A lone tryptophan near the N terminus marked one edge of the binding site on this target, a bacterial 2Fe-2S ferredoxin-type domain-containing protein. Facing it was a 73-residue helical minibinder.

Target sequence: MEWIKADTLTPVTLHVNGRQYRTAIEPRMLLSDFLRQECGLTGTHVGCEHGVCGACTVLVSGEAVRSCLMLAVSVTDAEITTIEGLAKHPDFPAVYQAFTENHALQCGFCTPGIVASAMAEVVGRKKKDKEIVDVLSGHLCRCTGYHGILSALRELT

Starting design: SNAYHYRRISEFRNEIQDLLRVPVRYPKSPAYKRRVRRLYRNVERLLRRVARNPFMRFILEHWLKVLRELLAQ

All structures and outcomes here were computed rather than measured, so real binding may differ.

At the start, the binder's first helix lay across target loops carrying R28, H50 and L69, while its third helix covered target V60 to M70 and reached W3. The binder loop after the first helix sat beside the target's N-terminal stretch, I4 to D7.

## Variant 1: position 24

Swapping V to P at position 24, in that binder loop, was predicted to strengthen binding. Valine had touched target I4 and K5, whereas proline nestled among W3, I4, A6 and P27. Binder P23 now met target D7, and binder R25 gained contact with target K5 and a backbone-to-backbone hydrogen bond with A6. Proline restricts the backbone, so it may have set the loop in a matching shape. The swap was kept.

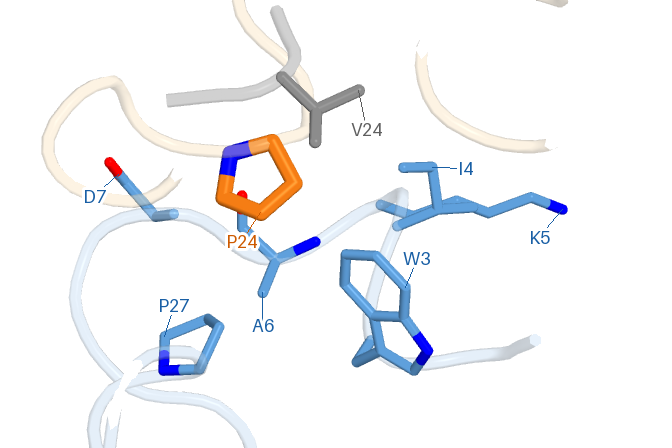
V to P at position 24, with the old side chain gray, the new one orange and target W3, I4, K5, A6, D7 and P27 blue. Dashes in these pictures mark polar contacts in a single prediction; the text follows the consensus of the predictions, so the two can differ.

## Variant 2: position 54

With P to R at position 54, in the third helix, predicted affinity was higher. Proline had made no lasting contact, but arginine formed salt bridges with target E63 and E121. A long, positive side chain seemed to suit this acidic patch, and the swap was carried forward.

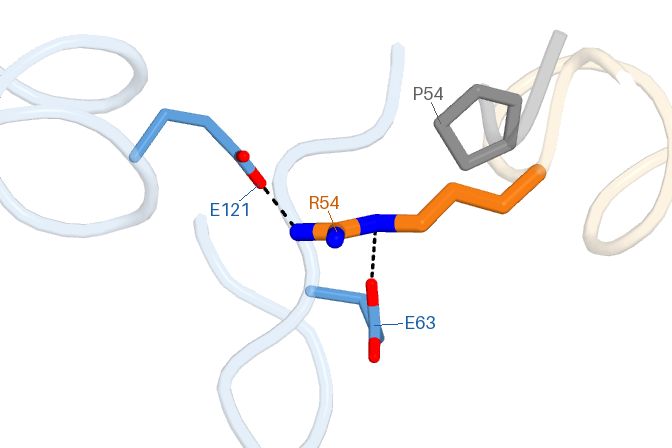
P to R at position 54, beside target E63 and E121.

## Variant 3: position 70

L to R at position 70, late in the third helix, left predicted binding about unchanged. Leucine had rested against target W3 and I4, while arginine only grazed P27. Binder L20 and P24 also lost touch with W3, though P23 gained target T8. The contacts did not explain why these losses were tolerated. Leucine stayed.

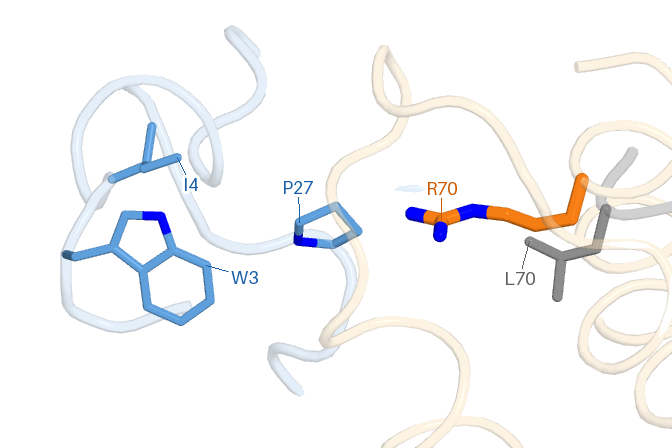
L to R at position 70, with target W3, I4 and P27.

## Variant 4: position 24

The modelled interaction got weaker with P to M at position 24. Methionine found no steady partner where proline had fitted against target W3, I4, A6 and P27, and binder R25 lost its backbone hydrogen bond to A6. A flexible hydrophobic chain apparently could not replace the ring.

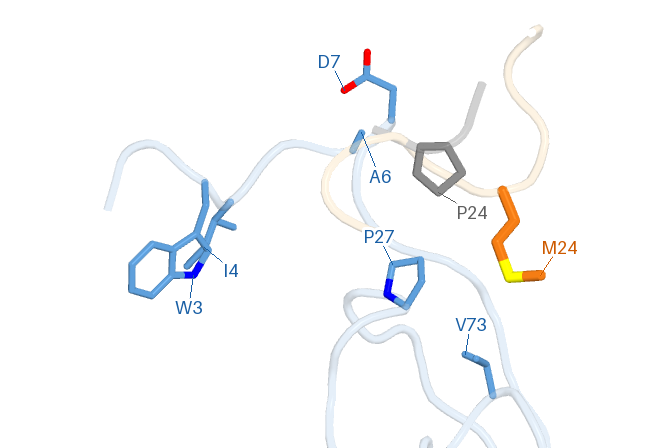
P to M at position 24, among target W3, I4, A6, D7, P27 and V73.

## Variant 5: position 24

P to I at position 24 was predicted to impair binding. Isoleucine touched only target K5, and the loop lost both its hydrogen bond to target A6 and P23's contact with target D7. Like the original valine, isoleucine branches next to the backbone and may have favored a different loop shape.

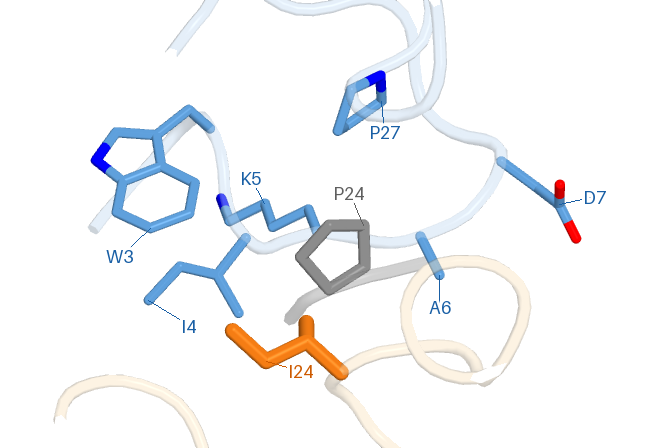
P to I at position 24, with target W3 through D7 and P27.

## Variant 6: position 25

Predicted binding was reduced by R to K at position 25. Arginine had lain along target K5, A6 and D7, with its backbone bonded to A6, but lysine held no stable contact. Positive charge alone did not seem sufficient at this loop position.

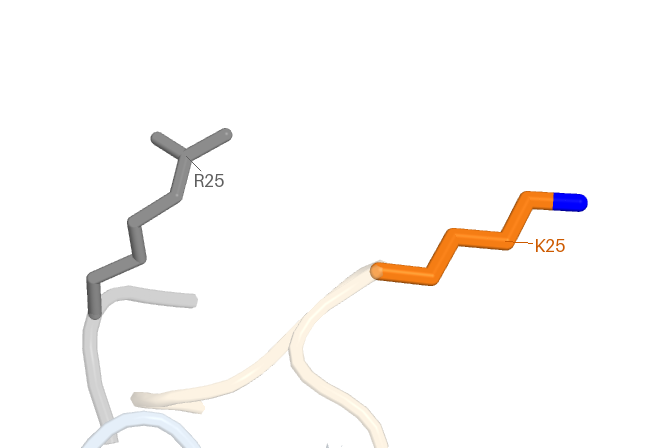
R to K at position 25, with the old binder laid onto the new pose and no target residue near enough to draw.

## Variant 7: position 62

H to R at position 62, midway along the third helix, made little difference to predicted affinity. Arginine kept histidine's packing against target M70, and added a hydrogen bond to the S74 backbone and a salt bridge with D77. Such polar contacts compete with water, which may be why they brought no clear gain. Histidine was retained.

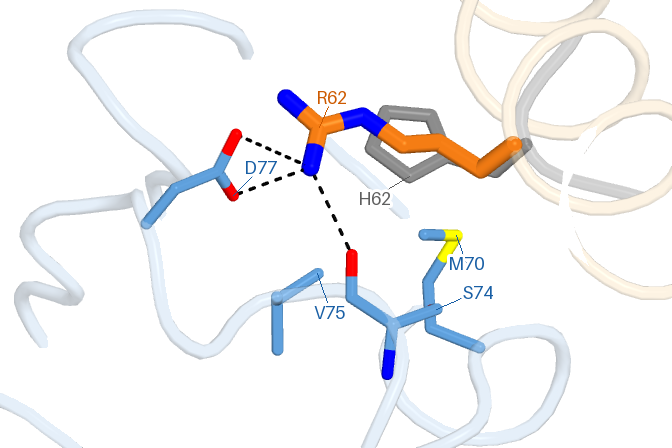
H to R at position 62, near target M70, S74, V75 and D77.

## Variant 8: position 62

After H to L at position 62, predicted affinity was far lower than for the best design so far. Leucine touched target S74 instead of M70, and binder Q17, L20 and P24 lost contacts with target L30, L71 and W3, respectively. Histidine and arginine had both reached M70, suggesting that this contact, or a polar side chain here, helped seat the binder.

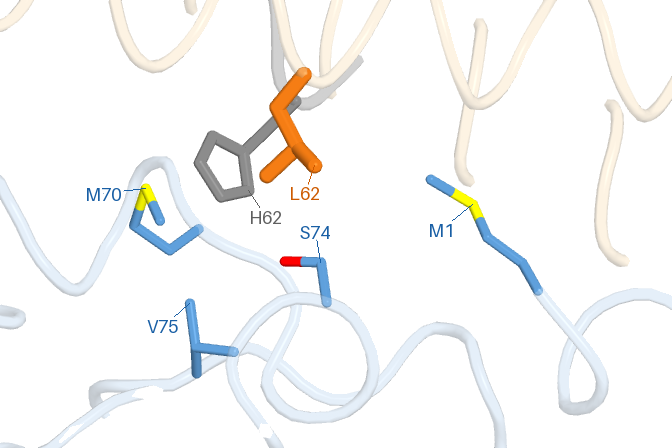
H to L at position 62, near target M1, M70, S74 and V75.

## Variant 9: position 25

R to N at position 25 was predicted to weaken binding. The shorter asparagine kept none of arginine's contacts with target K5, A6 and D7. Binder P24 also left A6, and binder E69 and L70 came away from target W3, so the swap may have loosened this whole edge.

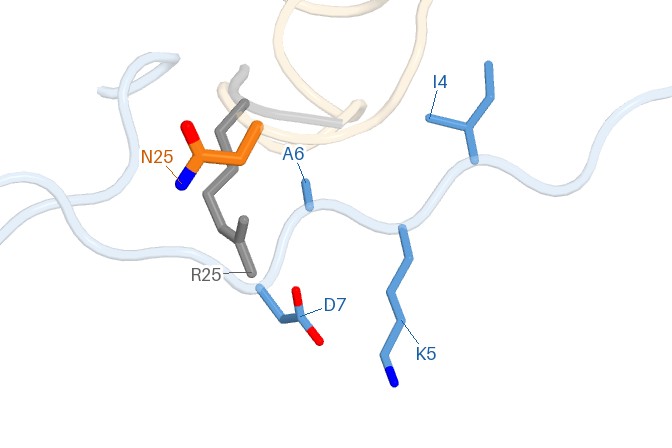
R to N at position 25, alongside target I4, K5, A6 and D7.

## Variant 10: position 10

In the first helix, S to I at position 10 made the modelled interaction weaker. Both residues touched target H50, while farther off, binder F55 lost target E121. Serine had hydrogen-bonded to H50 in the starting design, so a small polar residue may fit better, though the contacts did not settle the cause.

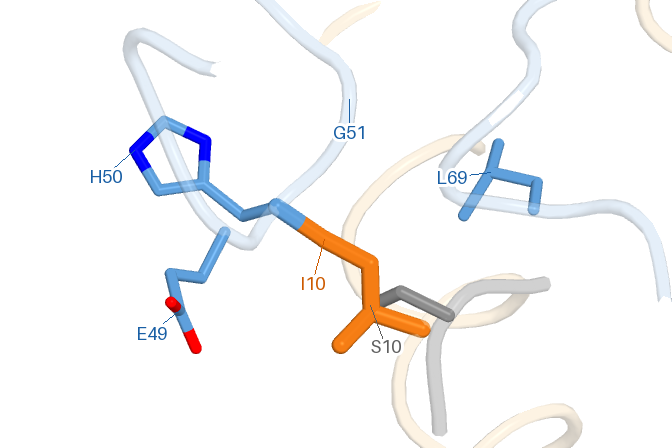
S to I at position 10, with target E49, H50, G51 and L69.

## Variant 11: position 23

Predicted binding held about steady with P to I at position 23. The contact at this loop position moved from target D7 to A6, and binder P24 lost its packing against target W3, I4 and A6. That hinted that P24 mattered more for loop shape than for those contacts. The swap was not kept.

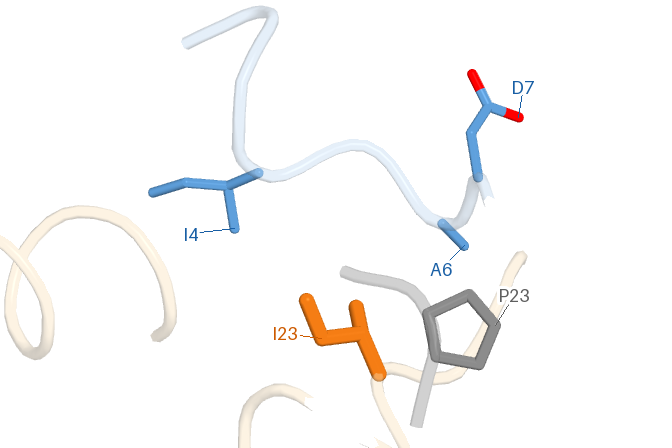
P to I at position 23, beside target I4, A6 and D7.

## Variant 12: position 69

E to N at position 69, toward the end of the third helix, lowered predicted affinity. Glutamate had leaned on target W3 and I4, while asparagine made no lasting contact, and binder P24 and L70 lost W3 too. Asparagine was perhaps too short and polar for this hydrophobic patch.

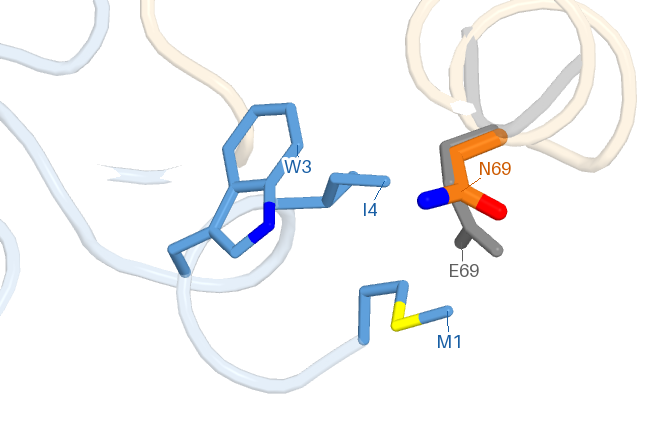
E to N at position 69, with target M1, W3 and I4.

## Variant 13: position 24

P to W at position 24 reduced predicted binding. The bulky tryptophan merely brushed target D7, giving up proline's place against W3, I4, A6 and P27. As with methionine and isoleucine, the backbone hydrogen bond between binder R25 and target A6 disappeared, again pointing to loop geometry.

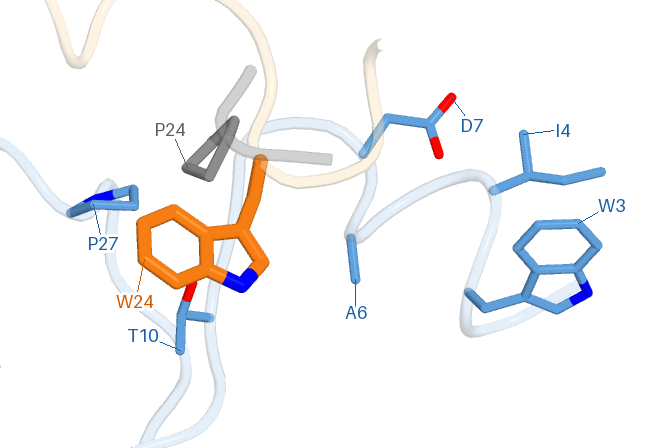
P to W at position 24, among target W3, I4, A6, D7, T10 and P27.

## Variant 14: position 69

With E to L at position 69, the modelled interaction stayed much the same. Leucine preserved the packing against target W3 and I4 and also reached M1. Set beside the asparagine result, this suggested that nonpolar surface counted for more here than charge. The best design so far kept glutamate.

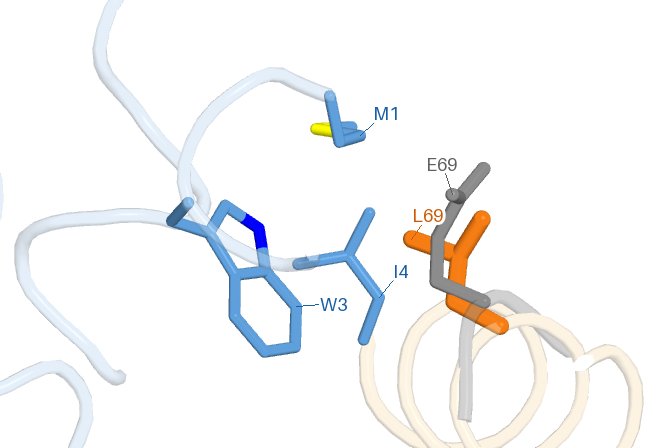
E to L at position 69, with target M1, W3 and I4.

## Variant 15: position 55

F to S at position 55, early in the third helix, was predicted to improve binding. Phenylalanine had lain against target A64 and E121, whereas serine hydrogen-bonded to the A64 backbone. A small hydroxyl group probably suited this target strand better than a large ring, even though binder R54 lost its salt bridge with E121. This became the best design so far.

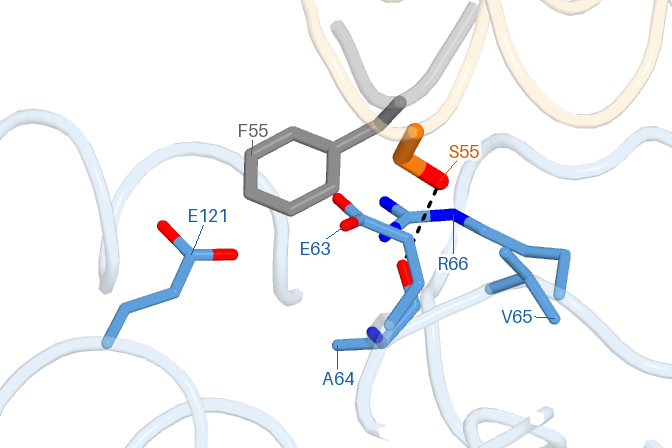
F to S at position 55, next to target E63 through R66 and E121.

## Variant 16: position 25

R to E at position 25 weakened the modelled interaction. Glutamate only skimmed target T8, abandoning arginine's contacts with K5, A6 and D7. Repulsion from D7 may have contributed, but lysine and asparagine had also fallen short, so the likelier common cause was the loss of arginine's particular fit.

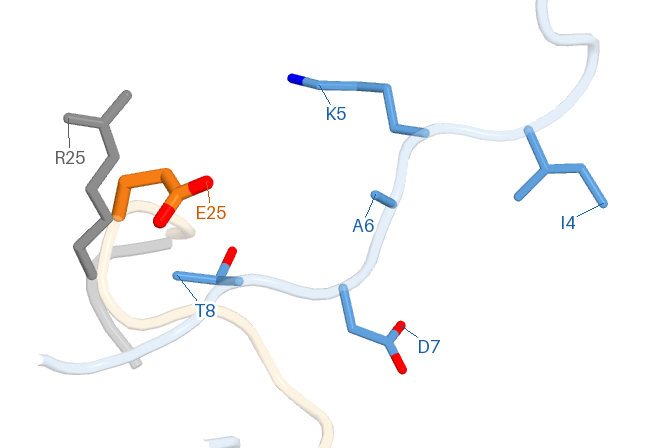
R to E at position 25, alongside target I4 through T8.

## Variant 17: position 6

Y to D at position 6, in the first helix, left predicted affinity roughly level. Tyrosine had covered target G51, V52, R66 and L69, and aspartate made no steady contact. Binder Y4 picked up target R66 and G138, which may have compensated. The swap was not carried forward.

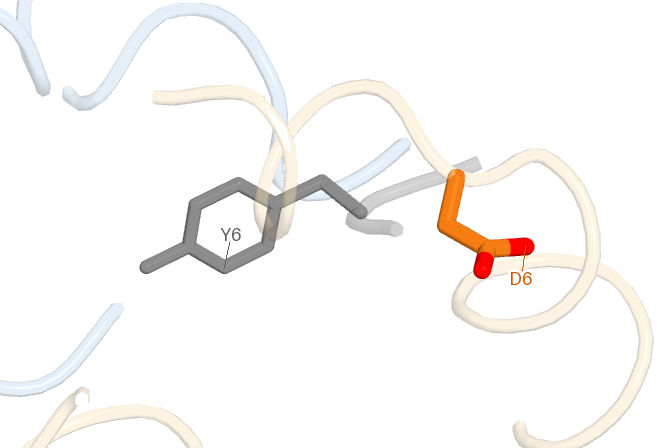
Y to D at position 6, with the old binder laid onto the new pose and no target residue near enough to draw.

## What this target wants

The best design overall was variant 15, combining V to P at position 24, P to R at position 54 and F to S at position 55. Its predicted binding was far stronger than the starting design's, and its interface was modelled with confidence.

Final sequence: SNAYHYRRISEFRNEIQDLLRVPPRYPKSPAYKRRVRRLYRNVERLLRRVARNRSMRFILEHWLKVLRELLAQ

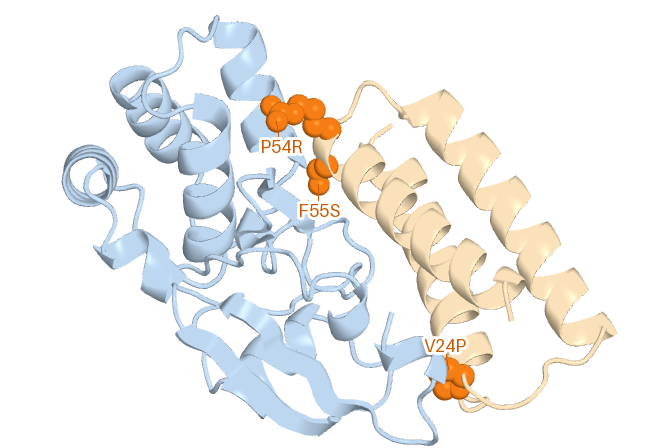
The final complex, with the target pale blue, the binder pale orange and the side chains that differ from the start as orange spheres.

In the middle of the modelled interface, binder I9, R13, I59 and W63 surrounded target L69, binder F58 and I59 covered target V65 and M70, and binder Q17 and L20 met target R28. These positions were never varied, so their preferences remained untested.

Along the target's N-terminal stretch, the predictions favored a rigid proline at binder position 24 and an arginine at 25, with a backbone hydrogen bond to target A6. In the third helix, they favored arginine at 54 opposite target E63, a small hydrogen-bonding serine at 55, histidine or arginine at 62 against target M70, and glutamate or leucine at 69 to cover target W3 and I4. Binder positions 6, 23 and 70 each tolerated the one swap tried.

The predictions argued against every replacement tried for binder P24 or R25, a bulkier isoleucine at 10, a short, polar asparagine at 69 and, most strongly, leucine at 62.